The starting design is a 125-residue nanobody that sits with its CDR2 and CDR3 loops against a helix of the target, a cytosolic protein from Klebsiella.

Target: MGPVGITRKWDSFRLSDGRKNIVKIEFNDQGSVSVITVTSTVFEFRRHNRAIDVALFLTPEITSQSSGFFIMKTILSGKTHHALRAYKHLIREAKQ

Starting nanobody: EVQLLESGGGLVQPGGSLRLSCAASGRTSNIKVMGWFRQAPGKGREFVATIYLSSGVTYYGDSVKGRFTISRDNSKNTAYLQMNSLRAEDTAVYYCAARNNRGGNAASEESYDYWGQGTQVTVSS

The two are predicted to dock like this:
Amino acid sequence: MGPVGITRKWDSFRLSDGRKNIVKIEFNDQGSVSVITVTSTVFEFRRHNRAIDVALFLTPEITSQSSGFFIMKTILSGKTHHALRAYKHLIREAKQ
Amino acid sequence: EVQLLESGGGLVQPGGSLRLSCAASGRTSNIKVMGWFRQAPGKGREFVATIYLSSGVTYYGDSVKGRFTISRDNSKNTAYLQMNSLRAEDTAVYYCAARNNRGGNAASEESYDYWGQGTQVTVSS
Repeated sequence: MGPVGITRKWDSFRLSDGRKNIVKIEFNDQGSVSVITVTSTVFEFRRHNRAIDVALFLTPEITSQSSGFFIMKTILSGKTHHALRAYKHLIREAKQ
Repeated sequence: EVQLLESGGGLVQPGGSLRLSCAASGRTSNIKVMGWFRQAPGKGREFVATIYLSSGVTYYGDSVKGRFTISRDNSKNTAYLQMNSLRAEDTAVYYCAARNNRGGNAASEESYDYWGQGTQVTVSS
């Protein structure tokens, strides 16, 4: 199943430019709570930050924490239903 | 600690424009989102606009969409609200707000950590 109907504890999405990954979005279903990790290089900071901020606005129940400089990592977490919605928003925004 | 100082309020005729400024001082490196709320006499505080500082992503309340524009200048730690096509219904005290957290409901006043003292905007002929 895709992101909405996850039957495994893990799912992932990668946007690639042939030879390199632009953004990686990983979903980890931990039961009642789930965690999303968004990873990119600093060269993709505009795409990274836009995707995060749109997802946070549209799913206000989710919290986030960002770290790193050359490799940017943002961890989003919350109740699994809300996290699934955030994951969908993140994928849509990352493709743009 | 963060302090917010609004300016630019005043009296304007219907159809006119005003530009509000909100200068942040103190530990401003922690601020992630800035926004504007307004309160008309006898009413609760209404969401006007918000901007995410790192991405520049913006959102607007339905009553001001298309007429108001929020922007920021990160080098000055300042947010701006350009208000065009002003109406009598826009008369209110306008409050600048800021928050350290990117998450939460940016349209909800409860999610903001810091508030300015407010600036009066009066739209009257």

Numbering is sequential along each chain, with no antibody scheme. Every structure here, and every gain or loss, is a computational estimate rather than a measurement.

In CDR2, Tyr52, Ser55 and Val57 surround target Asp53, with Ser55 hydrogen-bonding to it. From CDR3, Arg102 forms a salt bridge to the same aspartate. Nanobody Tyr52, Tyr59 and Ala106 rest against target Phe57. Each trial is compared with the reference, meaning the best design so far.

Trial 1 combines p.Tyr52Trp and p.Ser55Asn, and the calculation strongly disfavors it. No reliable pose emerges. Both original residues touch target Asp53, so larger side chains may crowd it, though either substitution could be responsible.

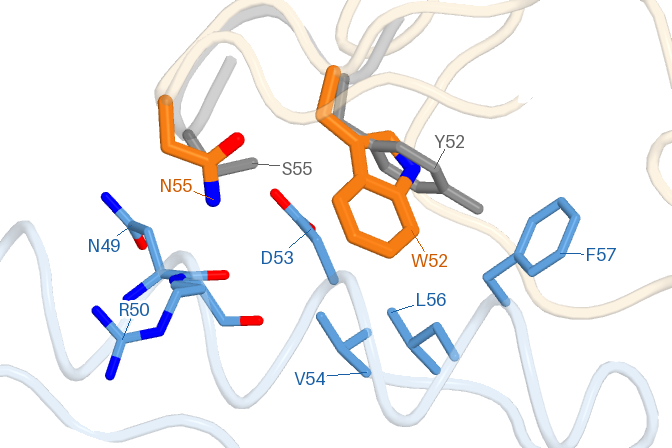
Substitutions p.Tyr52Trp and p.Ser55Asn overlaid on the reference pose near target Asp53 and Phe57, with old side chains gray, new ones orange and target residues blue. Only one of the repeated predictions is pictured each time, with dashes for its possible hydrogen bonds; the description keeps to bonds found in a majority of the models.

In trial 2, p.Ser54Trp with p.Gly104Arg, the modelled interaction gets weaker. Ser54 only grazes target Asn49 and Asp53, whereas tryptophan reaches target Phe45. Arg104 finds no steady partner, and Ser55 loses its packing against target Asp53. The added reach apparently does not compensate.

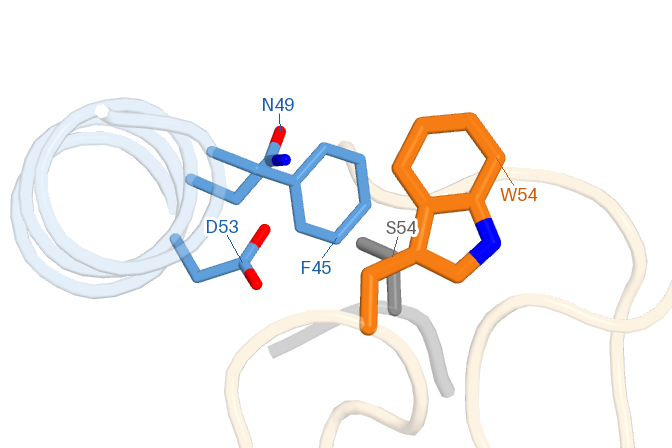
Substitution p.Ser54Trp with target Phe45, Asn49 and Asp53.

Trial 3 brings p.Tyr52Ile and p.Tyr59Val, with a large negative predicted effect. The nanobody can no longer be placed confidently. Both tyrosines lie against target Phe57, and short, branched side chains probably cannot replace that much ring surface.

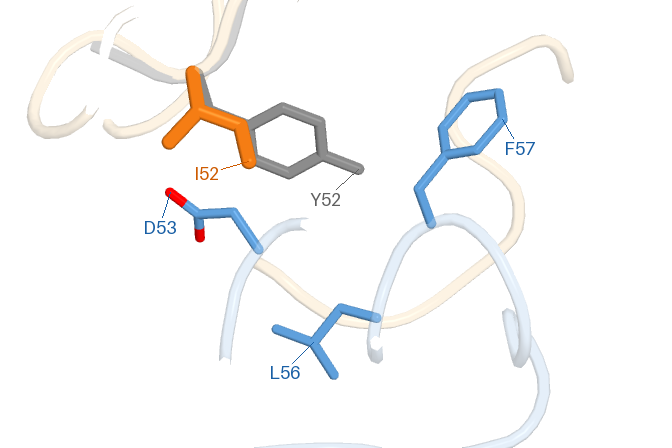
Substitution p.Tyr52Ile overlaid on the reference pose near target Asp53, Leu56 and Phe57.

With p.Ser55Asn and p.Val57Ile in trial 4, the modelled interaction gets much weaker, leaving no dependable pose. The original pair fits along target Asn49, Arg50, Asp53 and Val54, perhaps with little room to grow. Asn55 is shared with trial 1, which makes it a suspect without isolating it.

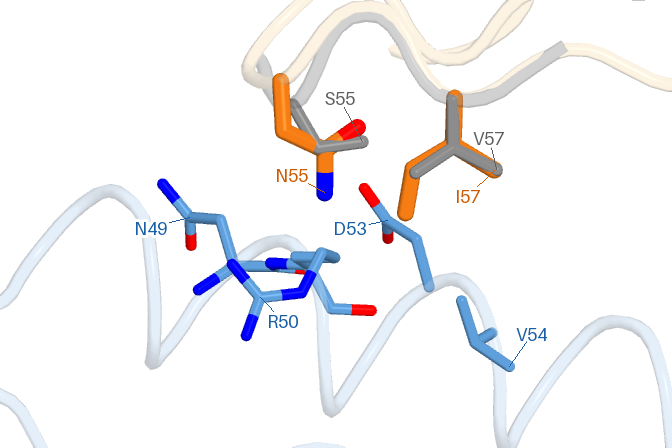
Substitutions p.Ser55Asn and p.Val57Ile overlaid on the reference pose near target Asn49, Arg50, Asp53 and Val54.

Trial 5, p.Val33Ile plus p.Tyr59Phe, is favored by the calculation and becomes the reference. Without its hydroxyl, the ring at 59 keeps target Phe57 and adds target Val54, plausibly suiting this nonpolar patch. Thr50 also meets target Phe57, and Arg102 gains target Leu56. Position 33 has no steady contact before or after, but could help indirectly.

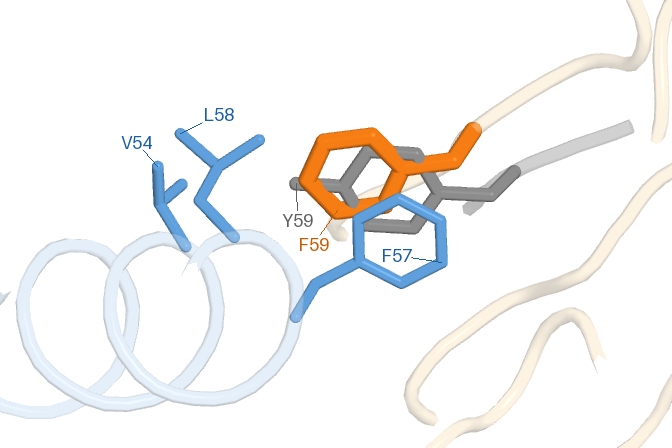
Substitution p.Tyr59Phe with target Val54, Phe57 and Leu58.

For trial 6, p.Ser54Ala with p.Ala107Arg, the predicted effect is positive, and both are carried forward. Alanine sits against target Asn49, which serine only brushes, while position 107 touches target Phe57 either way. Ser55 gains a backbone hydrogen bond to target Asp53 and packs against Asp53 and Arg50, suggesting a more closely seated CDR2.

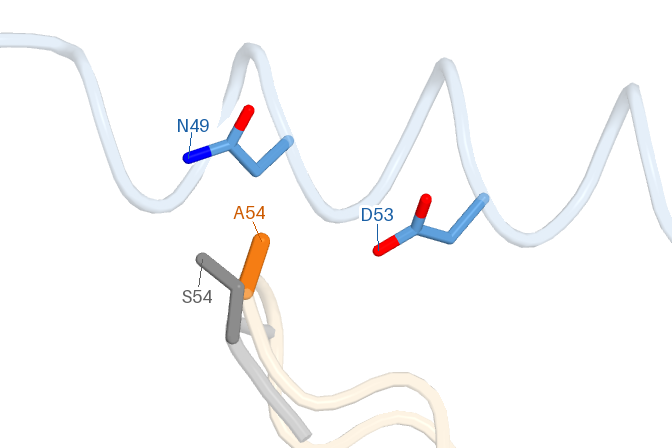
Substitution p.Ser54Ala with target Asn49 and Asp53.

Trial 7 pairs the reversion p.Ala54Ser with p.Gly104Phe and is heavily disfavored by the calculation. Position 54 loosens from target Asn49, and Ser55 loses its backbone hydrogen bond. The phenylalanine only skims target Pro60 and Ile62, so it seems to add bulk for little return.

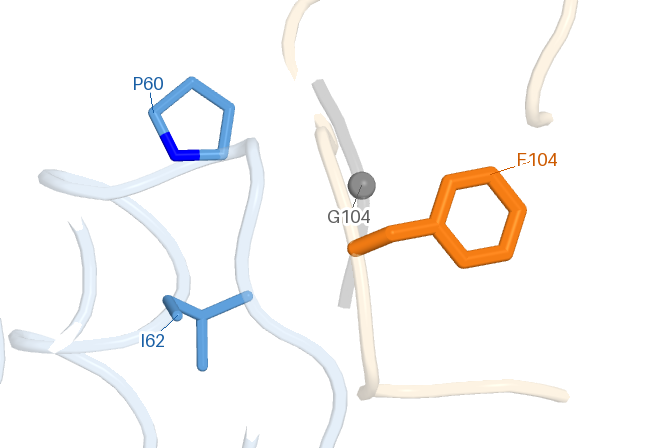
Substitution p.Gly104Phe with target Pro60 and Ile62.

In trial 8, p.Tyr52Phe and p.Asn105Ala make the modelled interaction much weaker. The substituted residues' contacts don't explain this: position 52 still touches target Asp53 and Phe57, and 105 still grazes target Pro60. Nearby, however, Ala54 leaves target Asn49 and Ser55 loses its backbone bond. The tyrosine hydroxyl may help position the loop.

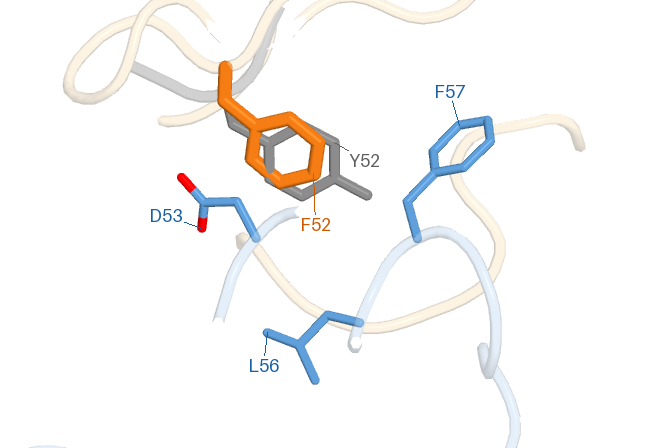
Substitution p.Tyr52Phe with target Asp53, Leu56 and Phe57.

Trial 9 introduces p.Gly103Tyr and p.Ser111Thr. The modelled interaction gets stronger, making this the new reference. Glycine hardly reaches target Leu56 and Ile62, but tyrosine lies against target Leu56, Thr63 and Ser64, bridging helix and strand. Position 111 has no steady contact in either form, so tyrosine is the likelier contributor.

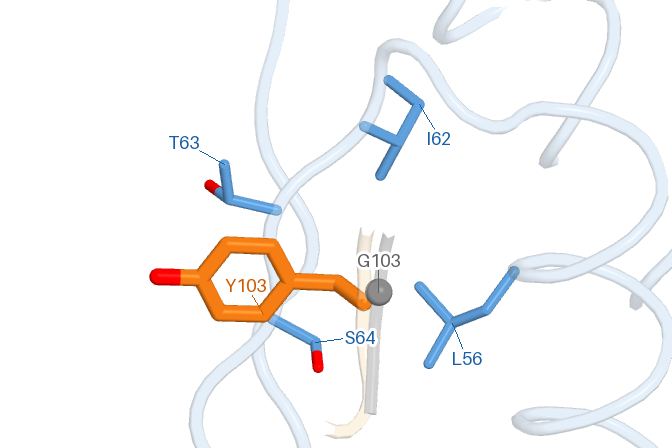
Substitution p.Gly103Tyr with target Leu56, Ile62, Thr63 and Ser64.

The predicted effect of trial 10, p.Phe59Glu with p.Arg102Met, is strongly negative, and no credible pose remains. Methionine cannot reproduce arginine's salt bridge to target Asp53 or its hydrogen bonding to target Asn49 and Ser66. Glutamate also brings a charge to the nonpolar patch at target Val54 and Phe57. Either could suffice.

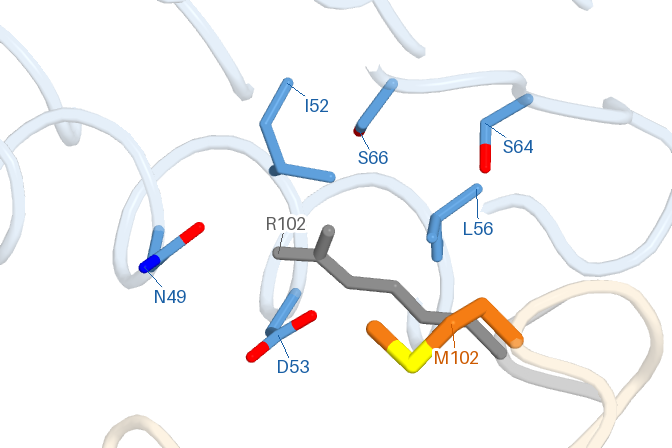
Substitution p.Arg102Met overlaid on the reference pose near target Asn49, Asp53 and Ser66.

Trial 11 makes p.Ser55Thr and p.Tyr103Arg, which the calculation disfavors by a wide margin. The pose shifts. Arg103 keeps target Leu56 and forms a salt bridge to Asp53, but gives up the strand. Thr55 loses both of serine's hydrogen bonds and only brushes target Val54. A new charge pair apparently cannot offset those losses.

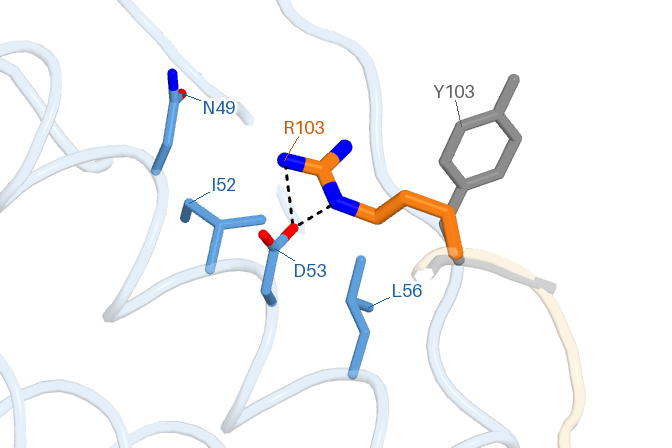
Substitution p.Tyr103Arg near target Asp53 and Leu56, with the reference laid onto the new pose.

With p.Thr50Ala and p.Phe59Asp in trial 12, the modelled interaction weakens sharply and the placement becomes uncertain. Both original residues contact target Phe57. Alanine offers less surface, and aspartate, like glutamate earlier, is probably a poor match for this hydrophobic spot.

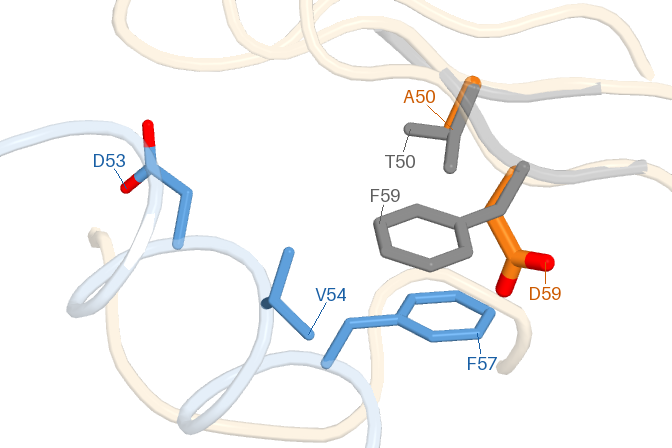
Substitutions p.Thr50Ala and p.Phe59Asp overlaid on the reference pose near target Asp53, Val54 and Phe57.

Trial 13, p.Tyr52Leu plus p.Phe59Leu, has a large negative predicted effect. Both leucines still reach target Phe57, but the nanobody shifts. Leu52 adds target Val54, Leu59 trades it for target Leu58, and Ala54 and Ser55 come off target Asn49. Hydrophobicity alone seems insufficient, so ring shape may matter.

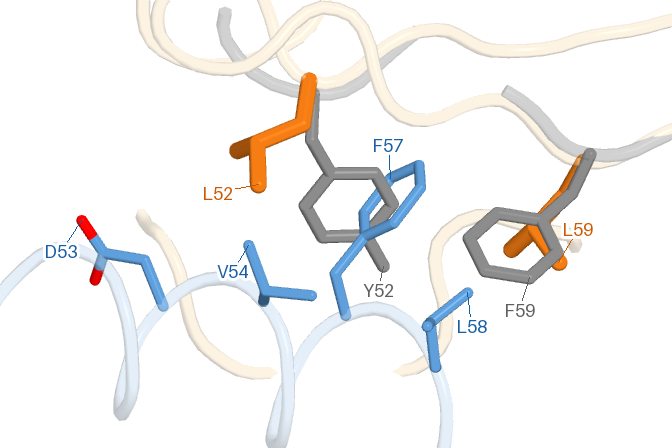
Substitutions p.Tyr52Leu and p.Phe59Leu near target Val54, Phe57 and Leu58, with the reference laid onto the new pose.

Trial 14 restores two starting residues through p.Phe59Tyr and p.Tyr103Gly, and is strongly disfavored by the calculation. Position 59 loses target Val54, and 103 loses target Thr63 and Ser64. Since Ile33 and Thr111 remain, this supports a real role in the model for at least one of Phe59 and Tyr103.

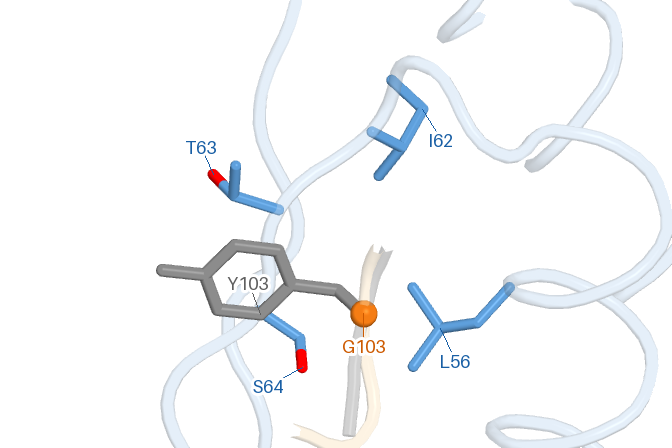
Substitution p.Tyr103Gly with target Leu56, Ile62, Thr63 and Ser64.

In trial 15, p.Tyr52Glu and p.Phe59Asn, the modelled interaction gets far weaker, with no trustworthy pose. Two rings against target Phe57 give way to polar groups, and glutamate at 52 would likely be repelled by target Asp53.

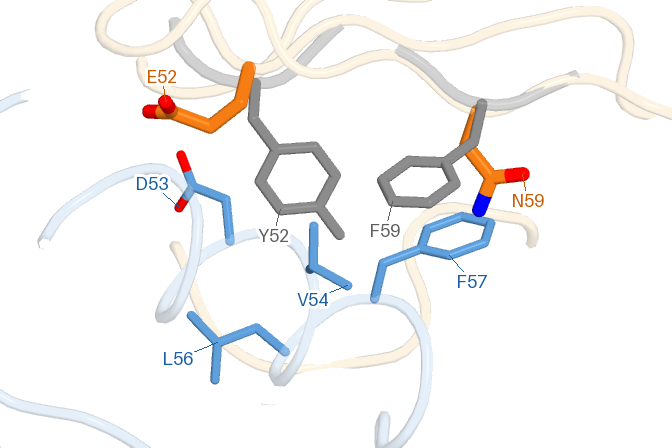
Substitutions p.Tyr52Glu and p.Phe59Asn overlaid on the reference pose near target Asp53, Val54 and Phe57.

Trial 16 combines p.Tyr103Phe with p.Ala106Leu. The predicted effect is strongly negative, and the pose is unresolved. Tyrosine's hydroxyl may suit the polar target residues Thr63 and Ser64, or leucine may be too large where alanine meets target Phe57. The pair cannot separate these explanations.

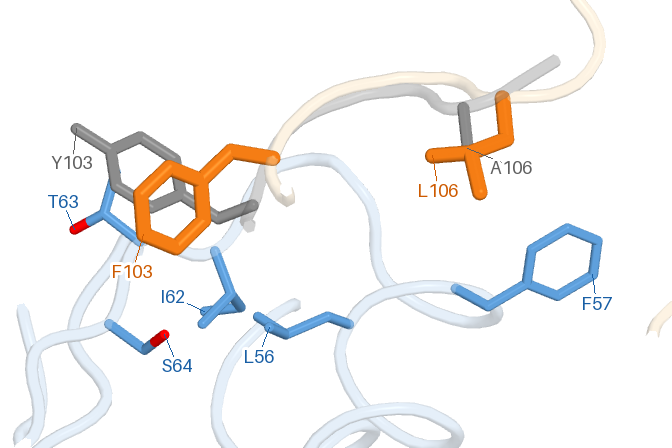
Substitutions p.Tyr103Phe and p.Ala106Leu with target Leu56, Phe57, Thr63 and Ser64.

The best design overall comes from trial 9 and carries p.Val33Ile, p.Ser54Ala, p.Tyr59Phe, p.Gly103Tyr, p.Ala107Arg and p.Ser111Thr. Its modelled interaction is much stronger than the starting design's, and its interface is confidently predicted.

Final nanobody: EVQLLESGGGLVQPGGSLRLSCAASGRTSNIKIMGWFRQAPGKGREFVATIYLASGVTFYGDSVKGRFTISRDNSKNTAYLQMNSLRAEDTAVYYCAARNNRYGNARSEETYDYWGQGTQVTVSS

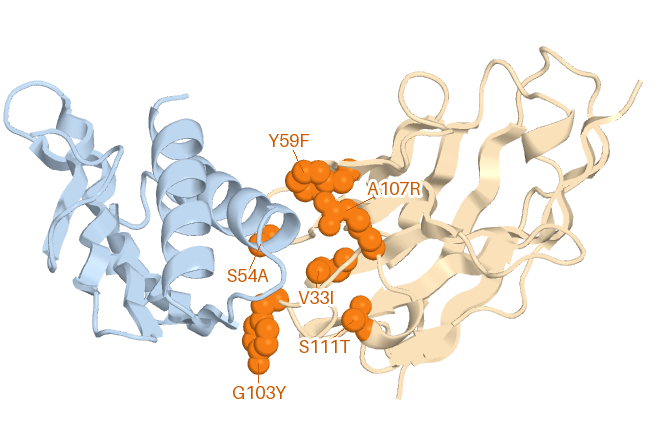
The whole final complex, target pale blue and nanobody pale orange, with side chains that differ from the start as orange spheres.

Because the substitutions come in pairs, preferences at single positions remain inferences. Around target Asp53, the predictions favor Arg102 for charge pairing and a small Ser55 for hydrogen bonding, flanked by compact Ala54 and Val57. Around target Phe57, they favor tyrosine at 52 and a nonpolar phenylalanine at 59 that also reaches target Val54, supported by Thr50, Ala106 and Arg107. At 103, they favor a tyrosine spanning target Leu56, Thr63 and Ser64.

On the same predictions, avoid replacing the rings at 52 and 59 with aliphatic or acidic side chains, removing the charge at 102, or adding bulk at 54, 55, 104 or 106. Treat tyrosine and phenylalanine as distinct choices: the favored design keeps the hydroxyl at 52 and 103, near polar target residues, and omits it at 59.